# Substitutions at a nanobody interface with an Acetoanaerobium protein

The starting design was a nanobody (VHH) set against a helix and neighbouring loop of the putative Se/S carrier protein-like domain-containing protein from Acetoanaerobium. Every structure and every effect on binding reported here was computed, not measured in an experiment.

Target sequence: MYVISFASTHHAMFAEQMLKKADIKIMVIPTPRQIDKSCGISIKFNGTLMDKVIEVMEKYNIDVKGIFEIMPDLSVVVHYPK

Starting nanobody: QLQLVESGGGLVQAGGSLRLSCTASGYSVLVGWFRQGPGKEREFVASIFPIKGTTNYADSVKGRFTISRDNAKNTLYLQMNSLKSEDTAVYYCAAPGPLRPITLTSPDDVAYWGKGTRVTVSS

Computed backbone of the complex, before any changes:
Amino acid sequence: MYVISFASTHHAMFAEQMLKKADIKIMVIPTPRQIDKSCGISIKFNGTLMDKVIEVMEKYNIDVKGIFEIMPDLSVVVHYPK
Amino acid sequence: QLQLVESGGGLVQAGGSLRLSCTASGYSVLVGWFRQGPGKEREFVASIFPIKGTTNYADSVKGRFTISRDNAKNTLYLQMNSLKSEDTAVYYCAAPGPLRPITLTSPDDVAYWGKGTRVTVSS
């Protein structure tokens, strides 16, 4: 499962709006327990969309706190920051 | 609430090198460097994107200056090599505003400026 966390709810809601405008399939979820809880909502996406998602985040200067892969065993791979 | 603090300016001989640093506090966004020479307008120097690390340079500094970022320290660097007298300026760390379509190629694109650090290149 691939998840983006944000600096604030405001950045998360704006990111959702811009991803939907770009026709990128996403789901808004409560921030998973396995990652930082500084913002209560996160965005779930399919990992094959990683480059498109990053392009939107950078195009609109959205403050992304992290990009994570949560494994079936609930361990976390940190894709950003590296 | 983004704060940008530059350091590393000074006097250097033509052909020499200098490294500028900028510490950003607040959040992680596109950041870059601008400069203002004597009697001139502020001009774009270089920028770097936080996630992919894509860089852009003004033509006048390509091949001589290198921008980099340490995400762990939230610090931006500008390595300036082969310095010329034309590089004499006050150098500013700069960032555009968040949550809008982004460019950082003109002073008009900047929402947050640092105080600046002076670089003097003597011939």

Numbering runs sequentially along each chain and follows no antibody scheme. In the binder's CDR1 loop, Y27 rested on target D63, while V29 and L30 met target N61. Around CDR2, binder F49, I51 and K52 gathered at target I54 and E58, with I51 also reaching target V64 and Y80. In CDR3, L99 lay against target H10, H11, F14 and I62, and the loop's backbone made hydrogen bonds to target K59, Y60 and N61.

## The CDR2 edge facing target E58

Against the starting design, which was the first baseline, F49G was predicted to bind far worse. The phenylalanine ring had rested against target E58, and with glycine the binder could not be placed reliably. Removing the side chain probably cost both a contact surface and support for the adjoining loop.

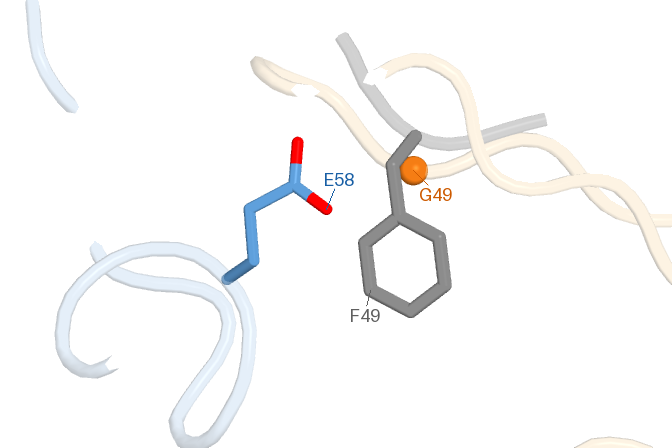
F49G beside target E58, with the old side chain in gray, the new residue in orange and the target's residues in blue. Only one of the repeated predictions is pictured each time, with dashes for its possible hydrogen bonds; some don't hold up in repeat predictions, and the text doesn't count them.

P50V and P96H, made together, were expected to weaken binding greatly. Binder P50 had only grazed target E58 and Y80, and P96 had only grazed target N61, yet the variant had no trustworthy bound arrangement. Proline restricts the backbone, so loop shape may have mattered, but this pair alone could not show which substitution was responsible.

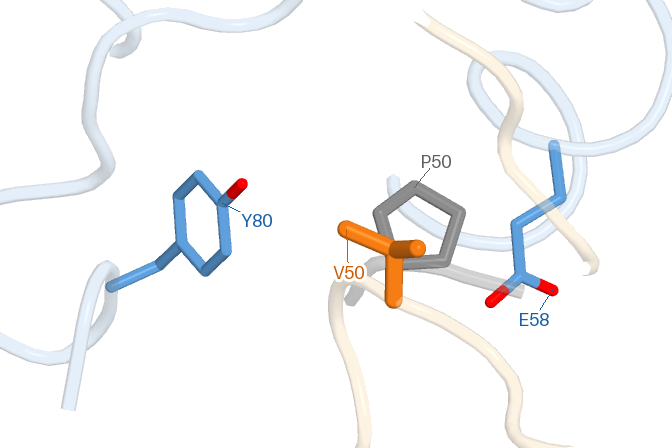
The P50V substitution near target E58 and Y80.

The prediction for P50V alone was that binding stayed about the same. Valine settled against target Y80, and CDR1 gained contacts with target K65 and N61. In exchange, binder L30 lost its hydrogen bond to target N61, and I51 lost its hold on target E58. The baseline was kept. The previous loss therefore seemed to involve P96H, either by itself or in combination with valine.

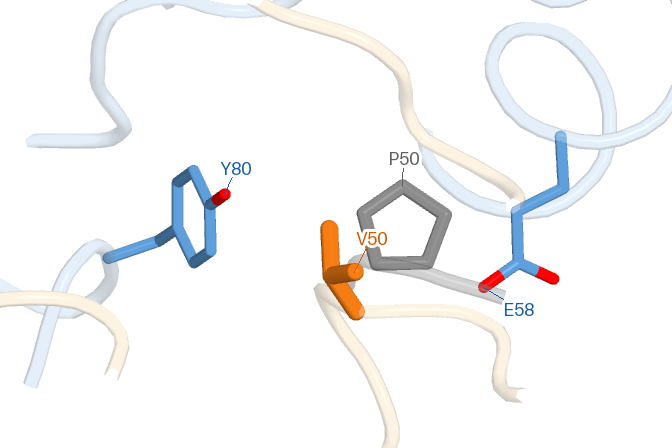
P50V with target E58 and Y80 drawn.

For the F49Y variant, the predicted affinity improved. Tyrosine lay against target E58 just as phenylalanine had. A ring with a polar hydroxyl may suit the neighbourhood of a glutamate better, although no new hydrogen bond appeared to confirm this. F49Y was carried forward into the baseline.

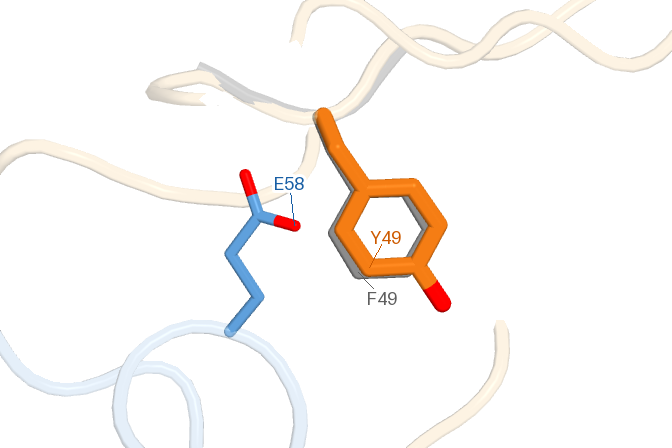
F49Y next to target E58.

## The binder loops around target N61, D63 and Y80

Modelled binding after S28K was on par with the baseline. Serine had made a hydrogen bond to target Y80 and a backbone hydrogen bond to target D63. Lysine kept only the latter, which suggested that the bond to Y80 was dispensable. Serine stayed.

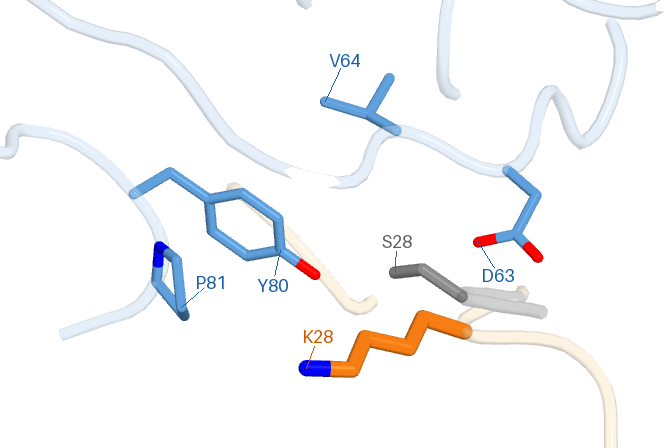
S28K among target D63, V64, Y80 and P81.

Compared with the baseline, P50G was computed to be far worse. The proline had been in light contact with target E58 and Y80, and the glycine variant gave no dependable complex. Such small contacts hardly explained the loss. More likely, glycine gave the backbone too much freedom immediately before binder I51 and K52.

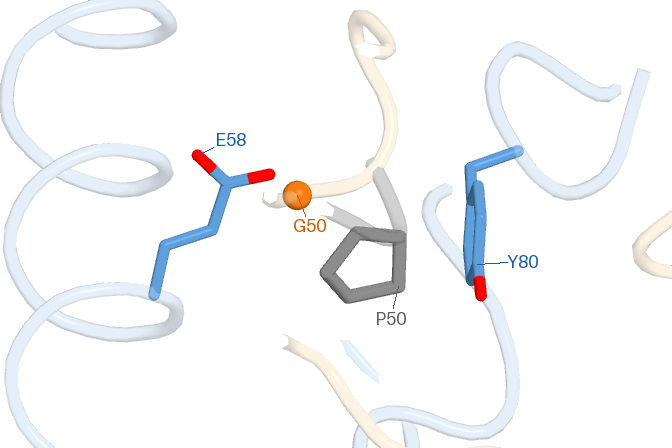
P50G laid onto the earlier design's pose, near target E58 and Y80.

G97R together with I102V was expected to improve binding. Binder position 97 kept its backbone hydrogen bond to target N61. Valine at 102, like isoleucine, bonded backbone to backbone with target K59 and leaned on N61. These unchanged contacts did not explain the gain, and neither substitution was tried alone. Both joined F49Y in the baseline.

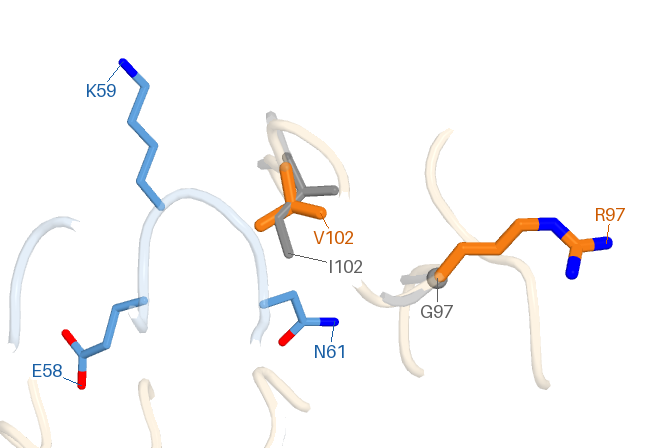
G97R and I102V with target E58, K59 and N61.

## The target helix at I54 and E58

The computed estimate was that K52F left binding essentially unchanged. Lysine had lain along target I54 and E58, with a backbone hydrogen bond to E58. Phenylalanine preserved these contacts and also reached target D51 and E55, while binder I51 lost its packing against E58. The wider footprint brought no net benefit, perhaps because a nonpolar ring gains little from acidic neighbours. Lysine was retained.

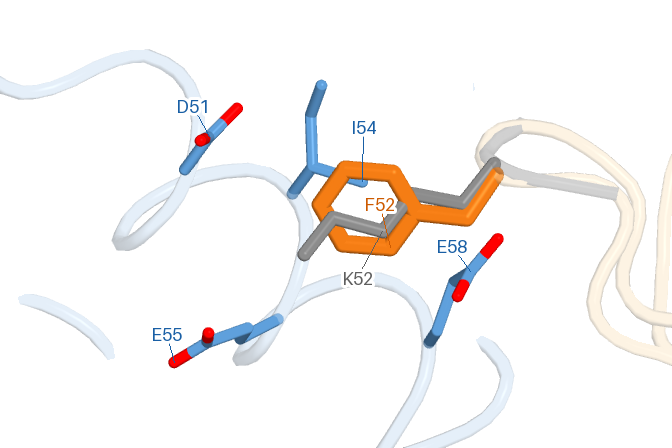
K52F alongside target D51, I54, E55 and E58.

For the I51P variant, the predicted affinity fell steeply. The binder's isoleucine had fitted among target I54, E58, V64 and Y80 and made a backbone hydrogen bond to E58. With proline, no reliable placement emerged. Proline has less reach, lacks a backbone amide hydrogen and constrains the chain, and any of these could have disrupted the fit.

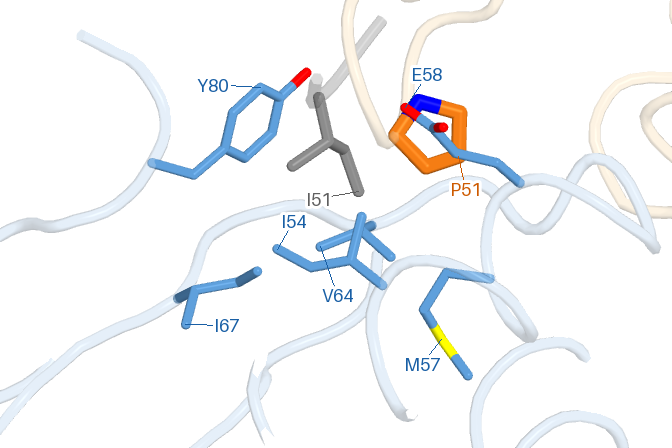
I51P laid onto the earlier design's pose, among target I54, E58, V64 and Y80.

Computed binding after L30D and Y49V together was far worse than that of the baseline. Binder L30 had made a backbone hydrogen bond to target N61, and Y49 had covered target E58. The variant's position on the target was uncertain. It both introduced a negative charge near an acidic surface and removed an aromatic ring, and these effects could not be separated.

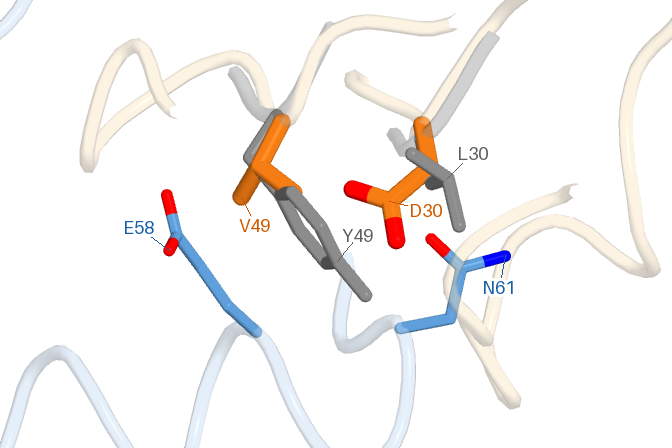
L30D and Y49V laid onto the earlier design's pose, with target E58 and N61.

Set against the baseline, Y49D also came out far worse in the prediction. The tyrosine's contact with target E58 gave way to a complex that could not be modelled with confidence. Aspartate is short and would be expected to repel the glutamate. Taken with the glycine result, this pointed to a need for an aromatic ring at binder position 49.

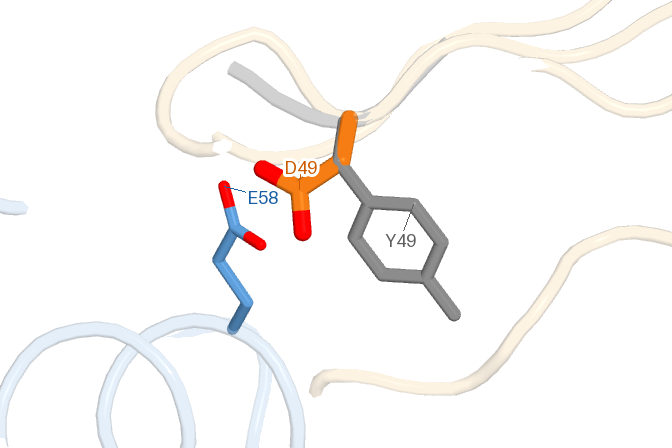
Y49D laid onto the earlier design's pose, beside target E58.

K52N was expected to weaken binding severely. Lysine had spanned target I54 and E58, whereas asparagine left the binder without a convincing placement. Since phenylalanine had been tolerated, lost charge was an unlikely explanation. Lysine's long carbon chain and phenylalanine's ring both offer a nonpolar surface that asparagine lacks.

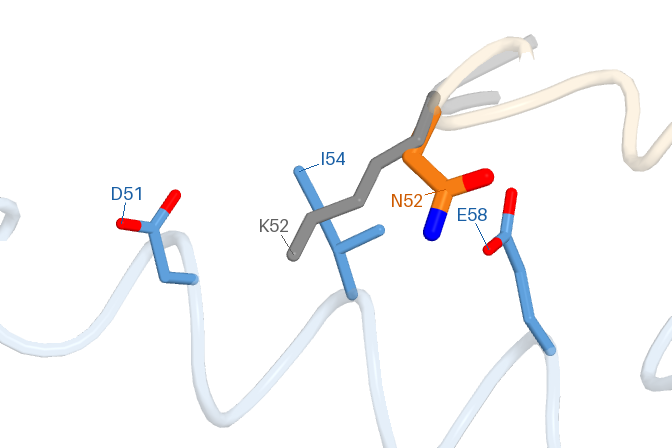
K52N laid onto the earlier design's pose, near target D51, I54 and E58.

The prediction was that I51V weakened binding, though less drastically than proline had. Valine still touched target I54 and Y80, but it lost the contacts with V64 and E58, including the backbone hydrogen bond. Being just one carbon smaller, it apparently could not span the same hydrophobic patch. Isoleucine stayed in the baseline.

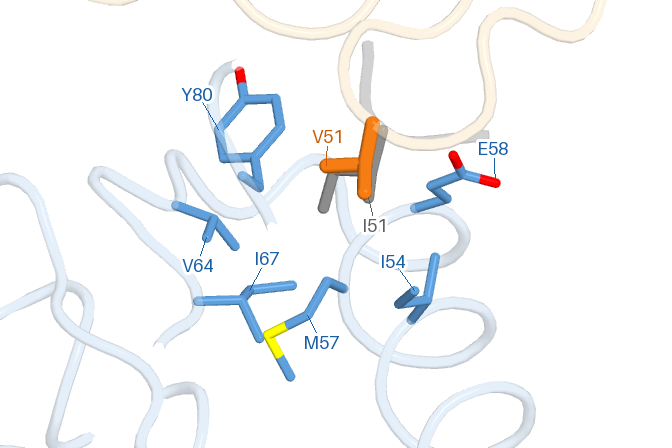
I51V facing target I54, E58, V64 and Y80.

## Contacts from target Y60 and N61 across to Y80

For the R100F variant, the modelled affinity held steady. Both residues bonded through their backbone to the backbone of target Y60. That interaction needs no particular side chain, which plausibly explained why such different residues were interchangeable. Arginine was kept.

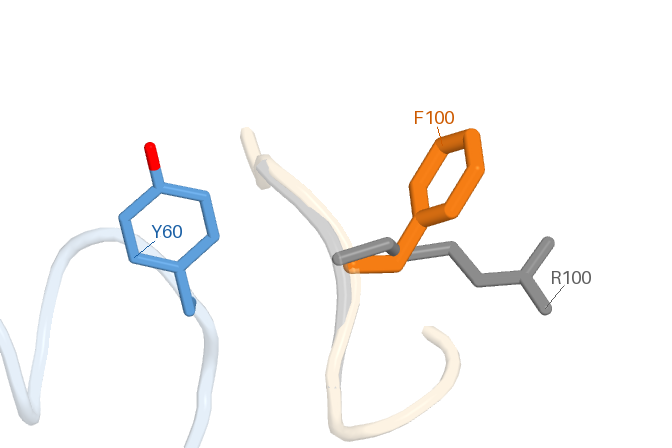
R100F beside target Y60.

Predicted binding after I51H was far worse than that of the baseline. Histidine kept the contacts with target I54 and Y80 and the backbone bond to E58, and it added a hydrogen bond to target D51. CDR3 also gained bonds to target N61. However, position 51 no longer nestled against target V64 or E58, binder K52 left target I54, and binder V29 and L30 lost contacts with N61. New polar bonds seemed a poor exchange for the hydrophobic fit.

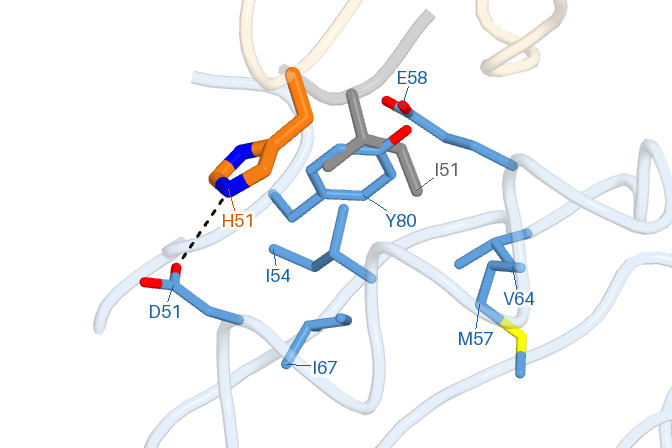
Binder I51H with target D51, I54, E58, V64 and Y80.

Relative to the baseline, P50A was computed to bind better. Proline had rested on target E58 in this baseline, whereas alanine met target Y80. Binder Y27 gained contacts with target A7 and K65, and V29 gained a backbone hydrogen bond to target D63. Binder L30 and P96 lost their backbone bonds to target N61, and I51 lost its packing against E58.

Alanine may have let the loops resettle without the looseness of glycine. Valine had also reached Y80 in an earlier background, with no benefit, so that contact alone was an unlikely cause. P50A was carried forward.

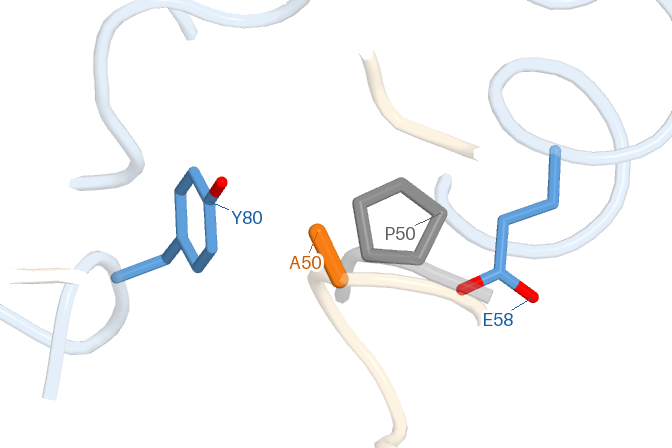
P50A near target E58 and Y80.

L30G was expected to weaken binding sharply. Leucine had pressed against target N61, while glycine offered only a backbone hydrogen bond to it. Binder V29 and P96 also gained backbone bonds to N61, but V29 lost its hold on target D63 and Y27 left target A7. The leucine side chain probably helped hold CDR1 in place, and it was retained.

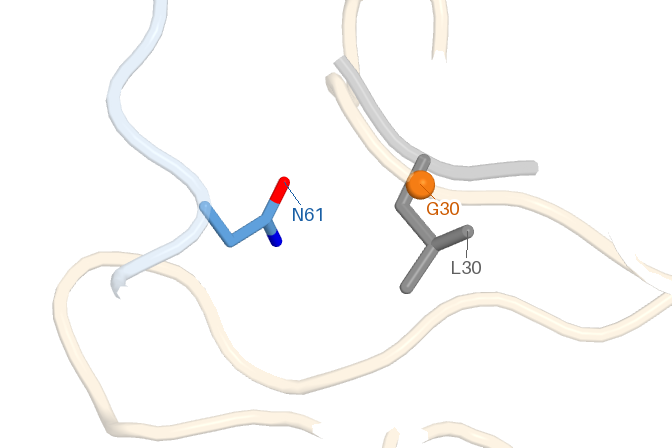
L30G next to target N61.

## The whole interface

The best design overall carried F49Y, P50A, G97R and I102V. It was predicted to bind far better than the starting design, and its interface was modelled with confidence.

Final nanobody: QLQLVESGGGLVQAGGSLRLSCTASGYSVLVGWFRQGPGKEREFVASIYAIKGTTNYADSVKGRFTISRDNAKNTLYLQMNSLKSEDTAVYYCAAPRPLRPVTLTSPDDVAYWGKGTRVTVSS

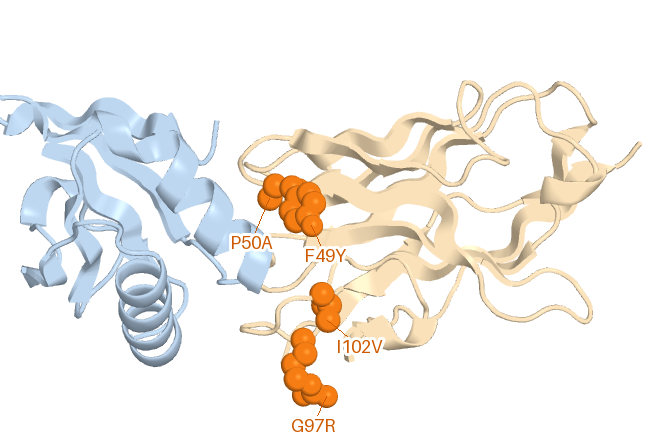
The whole final complex, with the target in pale blue, the binder in pale orange and the side chains that differ from the start as orange spheres.

For this target, the predictions favored a closely fitted CDR2 segment over target I54, E58, V64 and Y80. Binder position 49 did best with an aromatic ring, tyrosine ahead of phenylalanine, and position 50 with alanine. Position 51 favored isoleucine over every replacement tried. Position 52 accepted lysine or phenylalanine, both long enough to offer nonpolar contact.

Around target N61, the predictions favored leucine over glycine at binder position 30, and R97 with V102 as a pair. CDR3 held target Y60 and N61 largely through backbone hydrogen bonds, while binder L99 covered target H10, H11, F14 and I62, although L99 was never varied. Binder positions 28 and 100 tolerated the substitutions tried.

The predictions argued against glycine at binder positions 30, 49 and 50, aspartate at 49, valine, proline or histidine at 51, asparagine at 52, and P96H paired with P50V. They favored preserving side-chain packing and loop support over adding hydrogen bonds at their expense.